Client: My target is a DUF3658 domain-containing protein from Bradyrhizobium, possibly a single domain of it: MDRERAAELKKRLRNVGRALDRAVIATKGIDKVECDALLEHLTKACAIVYGKLFDIYDQHPELKPRPKPPRISSTLTWDEVSLSRSVSVTELDRIIFSVMERQWRKMMMIVGQAFVECTDIGLAINSETIAARIQALASAGHFESQGDLRYWGNSMIRLKD

The starting minibinder is: MEIEKIIIRIIARTSEDLDDLLYGMGKFIKKYLEKLSKEEKDELFEEAFDTWQEVKDDDDDDD

A model of the two together, with the target as the first chain:
Amino acid sequence: MDRERAAELKKRLRNVGRALDRAVIATKGIDKVECDALLEHLTKACAIVYGKLFDIYDQHPELKPRPKPPRISSTLTWDEVSLSRSVSVTELDRIIFSVMERQWRKMMMIVGQAFVECTDIGLAINSETIAARIQALASAGHFESQGDLRYWGNSMIRLKD
Amino acid sequence: MEIEKIIIRIIARTSEDLDDLLYGMGKFIKKYLEKLSKEEKDELFEEAFDTWQEVKDDDDDDD
């Protein structure tokens, strides 16, 4: 398929994909039995549309969307955190260190891994609070960082030597 | 890896906030994709996050 036809098809498929996304979101407000059946069909339609978009991007890499500018994921600092009495800072730190590695990892990945572990053991803490603690530990000299840790997708972090 | 990328994009497009996104992605990778390398897991998380931000902004249009 030549570039001009691929560009037009990409534009039309992106519009269809966005409409399907809105339909998927809309199903969250309807009856559960009816929702489950409709969501199964909408999910298959999404997979077909985005699959074709990926095929176009593979053949015409110049048509891929440009990356969006970085965005601050959270501005919460540890000084601003008010923890429930049931949340142990020692236990939170243990979990954070358990997912940290000596190789560079994206901040997003470390926050995500820590959040899953916290949630799985019933520690009632959100991802922004976990990120604030990671930043405090880095400032205390436990971690090395690359980039601004408030940008979870555009910063890196690792254990200090 | 193509089907996994499609599934994570659906998770991203249906997540209401960062907690939903991180939990859904972490559970999916942990339950179904544990054998992936750390680099492959990072790539999937990055793609899910980019997709989630695209949906929230919806300003990446190639008119």

What does the site look like?

Consultant: Binder helix 1 lies against target A47, Y50 and F54 and reaches D21. Helix 2 covers target G112, F115 and W152. Helix 3 meets target M108 and M109 and pairs its acidic residues with nearby basic ones. All structures and binding changes here are computed predictions, not observations.

Client: What happens with K38→R + D60→E?

Consultant: Predicted affinity is about the same, so the start remains the working design. In helix 3, arginine keeps the salt bridge to target E101 and adds a hydrogen bond to Q103, but still puts positive charge beside target R105. Neither acid at binder position 60 makes a lasting contact.

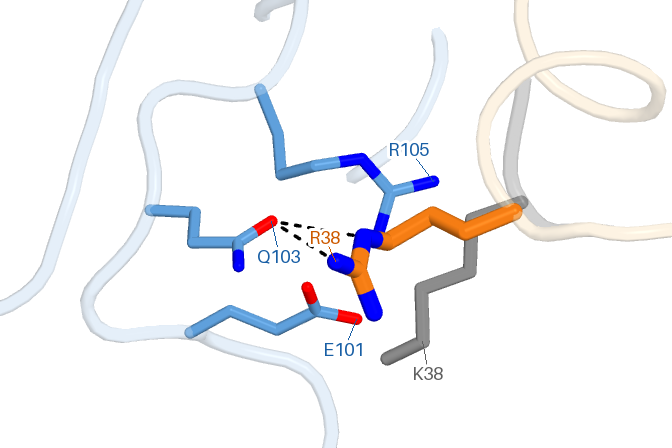
K38→R near target E101, Q103 and R105, with the old side chain gray, the new one orange and target residues blue. Each close-up shows one of several predicted models, with close polar atoms joined by dashes; the text follows the consensus of the predictions, so the two can differ.

Client: And I6→K + R13→Y + F45→L?

Consultant: This candidate underperforms in silico. Originally, I6 rests on target A47 and F54, R13 pairs with target D21, and F45 covers target M108 and M109. No reliable pose emerges for the mutant. A charge in I6's hydrophobic patch may be costly, but the mutations cannot be separated.

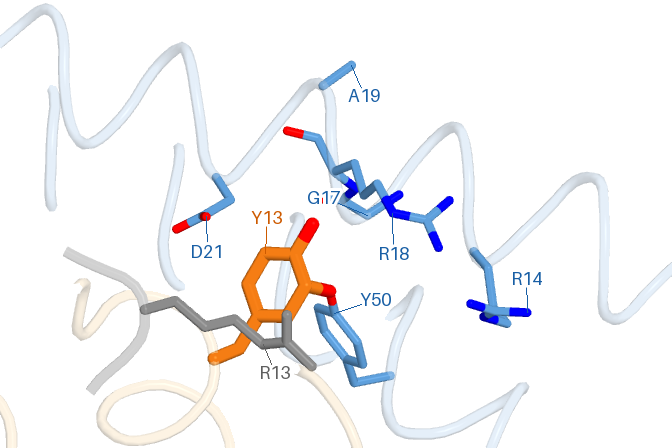
R13→Y beside target R18, D21 and Y50.

Client: What about D19→A + E39→K?

Consultant: The pair is predicted to weaken binding. D19, in helix 2, hydrogen-bonds to the backbone and side chain of target S127, whereas binder E39 has no stable partner. Losing those bonds is the likelier cause, though the candidate's placement is uncertain.

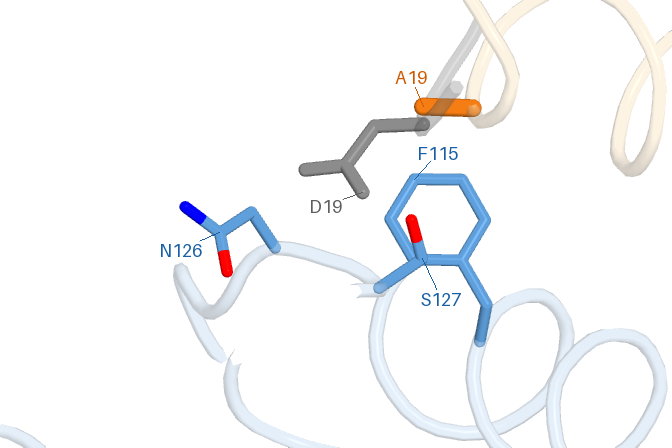
D19→A with target F115, N126 and S127.

Client: How does E2→K + K38→S fare?

Consultant: Predicted affinity increases, and this becomes the working design. E2, in helix 1, sits near the acidic target D58, while lysine just grazes target D55. S38 gives up the salt bridge to target E101 but hydrogen-bonds to Q103 and still touches R105. Each mutation removes a like-charge pairing, so either could account for the gain.

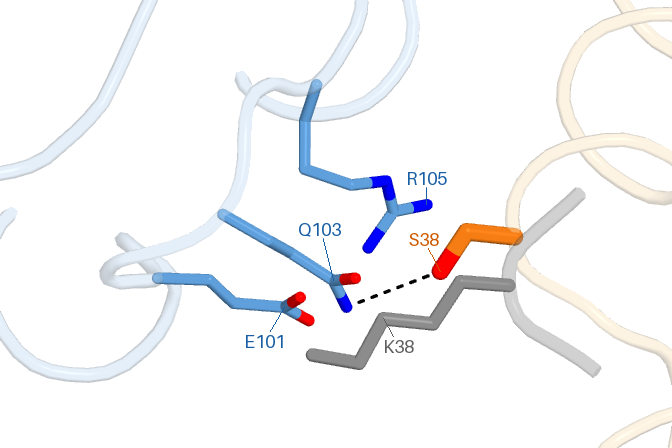
K38→S with target E101, Q103 and R105.

Client: Suppose we add T14→S + L22→F + F45→M.

Consultant: Predicted affinity hardly moves, and the mutations are not kept. L22 touches target G112, while phenylalanine also reaches M108, V111, S127 and W152. M45 retains both target methionines, and S14 makes a backbone hydrogen bond with target K28. Broader contact brings no evident benefit here.

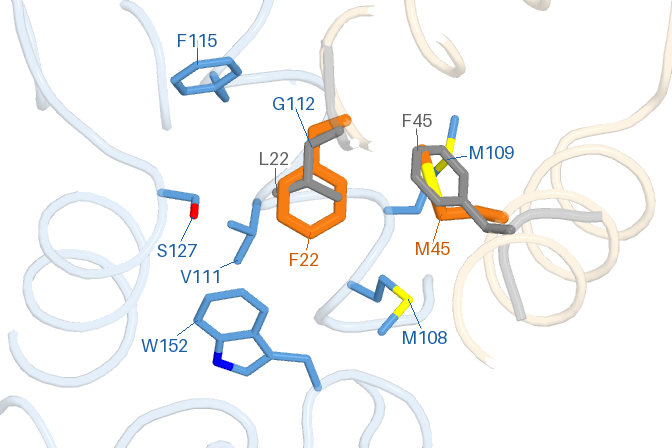
L22→F + F45→M among target M108, M109, G112 and W152.

Client: What does K5→A + L22→R do?

Consultant: It is strongly disfavored by the calculation, with no dependable pose. Binder K5 has no regular partner in the working design, so suspicion falls on burying arginine in the largely nonpolar patch around target G112. K5→A could still contribute.

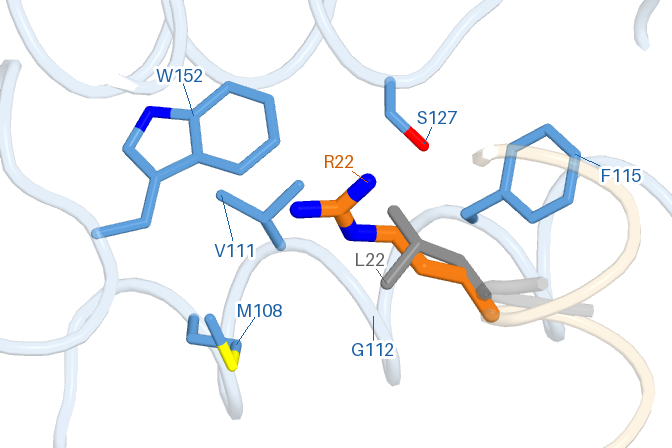
L22→R facing target M108, G112, F115 and W152.

Client: And D19→I + F49→V + Q53→H?

Consultant: Predicted affinity is far lower, and the binder cannot be placed with confidence. Isoleucine cannot reproduce D19's hydrogen bonds to target S127, and valine offers target M108 less surface than F49 does. Q53 only brushes target R71, so the first two mutations seem the likelier causes.

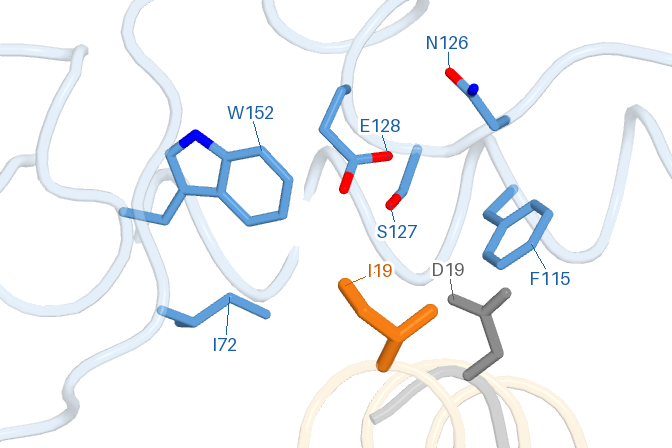
D19→I near target F115, N126 and S127.

Client: What about D19→S alone?

Consultant: Predicted affinity decreases. Serine still touches target F115 and hydrogen-bonds to S127, but loses the S127 backbone bond and the N126 contact. Binder Y23 also loses its bond to target D120. Aspartate's longer, branched carboxylate seems to fit this spot better than a lone hydroxyl.

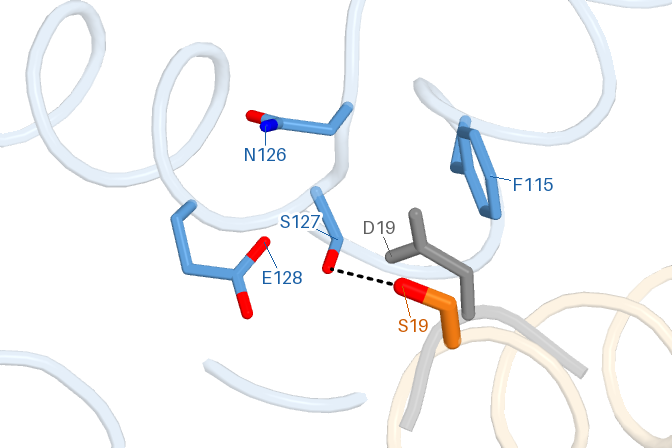
D19→S beside target F115, N126 and S127.

Client: How about R13→G?

Consultant: It is predicted to strengthen binding greatly and joins the working design. Arginine's links to target D21 and Y50 give way to a backbone hydrogen bond with target R18. Binder R9 takes over both former partners, and I6 gains target G51. Removing a bulky side chain may let helix 1 settle closer, outweighing glycine's usual cost in a helix.

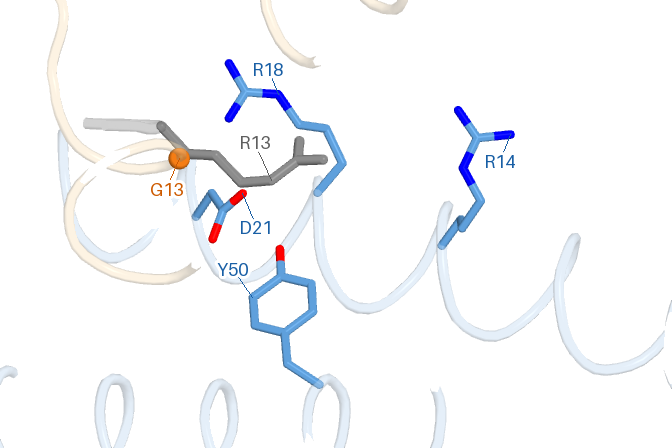
R13→G with target R14, R18, D21 and Y50.

Client: What follows from K5→I?

Consultant: Predicted affinity decreases sharply. In the current working design K5 lies against target F54, whereas isoleucine finds no lasting contact. Binder K2 loses its salt bridge to target D55, and both K2 and I6 leave target G51. The start of helix 1 appears to seat less well.

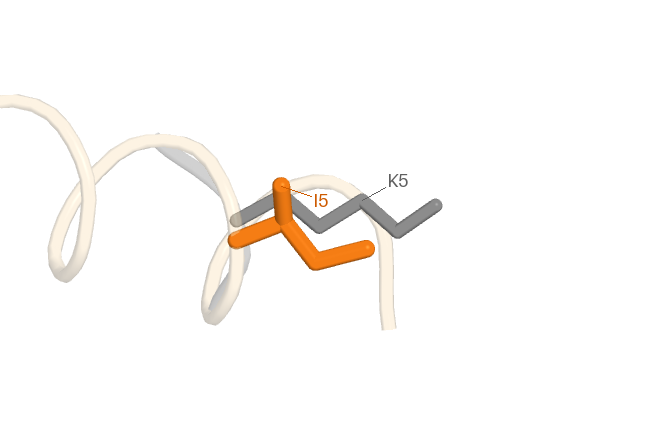
K5→I, with the old binder laid onto the new pose and no target residue close enough to draw.

Client: And V55→A?

Consultant: Predicted binding is essentially unchanged, so valine stays. Either side chain in helix 3 touches target R18, suggesting that the extra bulk matters little. A new salt bridge from binder E54 to target R14 brings no net gain.

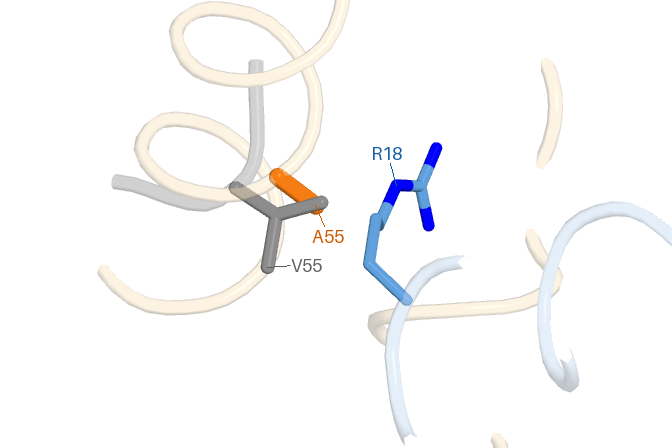
V55→A next to target R18.

Client: What about R9→T + F28→Y?

Consultant: The candidate performs about equally in silico and is set aside. Threonine still packs against target Y50 but loses the hydrogen bond to it, the D21 salt bridge and the F54 contact. Binder position 28 stays off the interface. R9's polar contacts therefore look dispensable.

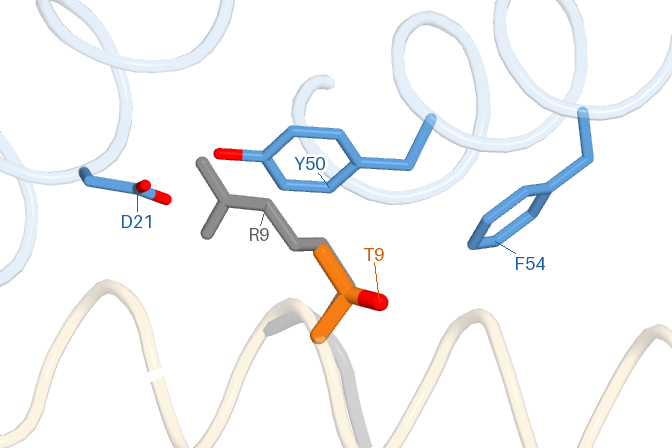
R9→T near target D21, Y50 and F54.

Client: How does I6→Y + R9→A + K27→F compare?

Consultant: It underperforms badly in silico and yields no trustworthy pose. I6 fits against target A47, G51 and F54, where tyrosine may be too large. Alanine cannot make R9's polar contacts, nor phenylalanine K27's salt bridge to target D120. Their separate costs are unknown.

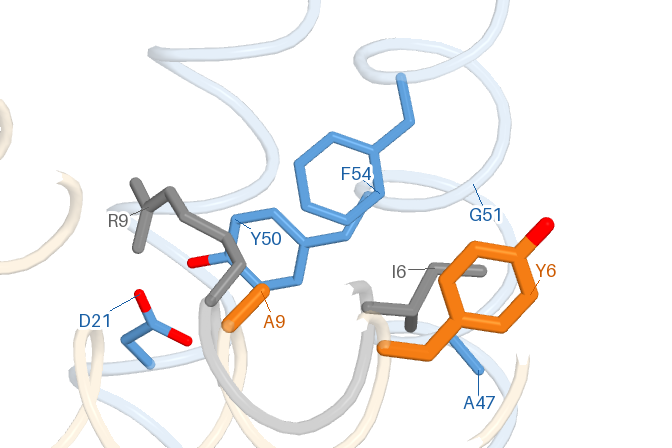
I6→Y + R9→A with target D21, A47, Y50, G51 and F54.

Client: And T14→G + L22→I + F45→A?

Consultant: That combination is disfavored by the calculation. Glycine trades T14's packing against target D21 and V24 for a backbone bond to K28. I22 leaves target G112 for neighbors including V111 and W152, while A45 still touches target M108 and M109. Adjacent glycines may loosen helix 1, and alanine buries less surface, but no single cause is isolated.

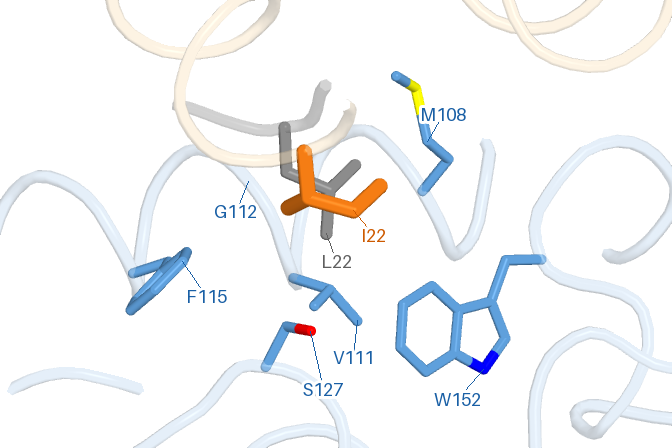
L22→I among target M108, V111, G112, F115 and W152.

Client: What happens with R9→T + D17→T + E46→L?

Consultant: Predicted affinity is higher, and all three enter the working design. L46 packs against target K106 and G153, while binder E43 takes over E46's salt bridge to K106. T9 touches target Y50, and binder loop position 17 has no stable contact either way. Since R9→T also appears in a neutral candidate, leucine's packing is a plausible, unproven source of the gain.

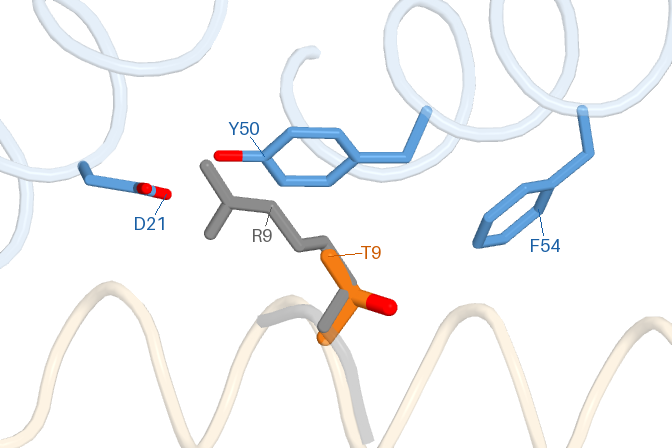
R9→T beside target D21, Y50 and F54.

Client: What about T14→W + D58→W?

Consultant: The tryptophans are predicted to weaken binding. W14 keeps target D21 and V24, hydrogen-bonds to the former, and reaches T43 and C46. W58 swaps a salt bridge with target R14 for packing on R14, R18, Y50 and L53. Binder E43 and D57 also lose salt bridges, so the bulk may disturb charge pairing elsewhere.

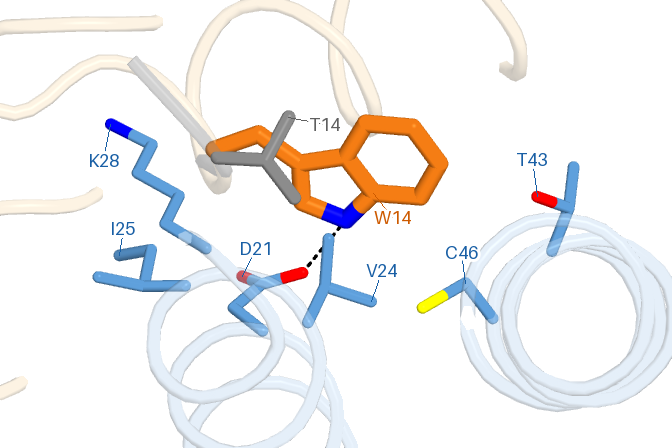
T14→W with target D21, V24, T43 and C46.

Client: Which design comes out best overall?

Consultant: The one carrying E2→K + R9→T + R13→G + D17→T + K38→S + E46→L. Its predicted affinity is far higher than the start's, and its interface is modelled with confidence. Its sequence is: MKIEKIIITIIAGTSETLDDLLYGMGKFIKKYLEKLSSEEKDELFLEAFDTWQEVKDDDDDDD

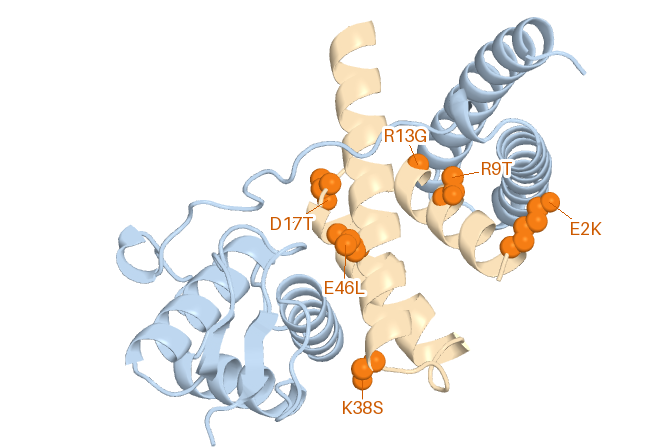
The final complex, with the target pale blue, the binder pale orange and side chains that differ from the start as orange spheres.

Client: So what does this target want from a binder?

Consultant: The predictions favor a closely seated helix 1, with hydrophobic I6 and I10 against target A47 and Y50, lysines at positions 2 and 5 by target D55 and F54, and glycine at 13. In helix 2 they favor aspartate at 19 for target S127, with nonpolar L22 over target G112 and aromatic Y23 on target F115. In helix 3, neutral S38 sits by target R105, hydrophobic F45, L46 and F49 cover target M108, M109 and G153, and an acidic tail meets the target's basic residues. Single mutations give the firmest support to K5, G13 and D19.

The predictions argue against replacing K5 or D19. Less certainly, because those mutations come in groups, they discourage positive charge at binder positions 6 and 22, large aromatics at 6, 13 and 14, and small residues at 45 and 49. Extra contacts alone do not reliably raise predicted affinity.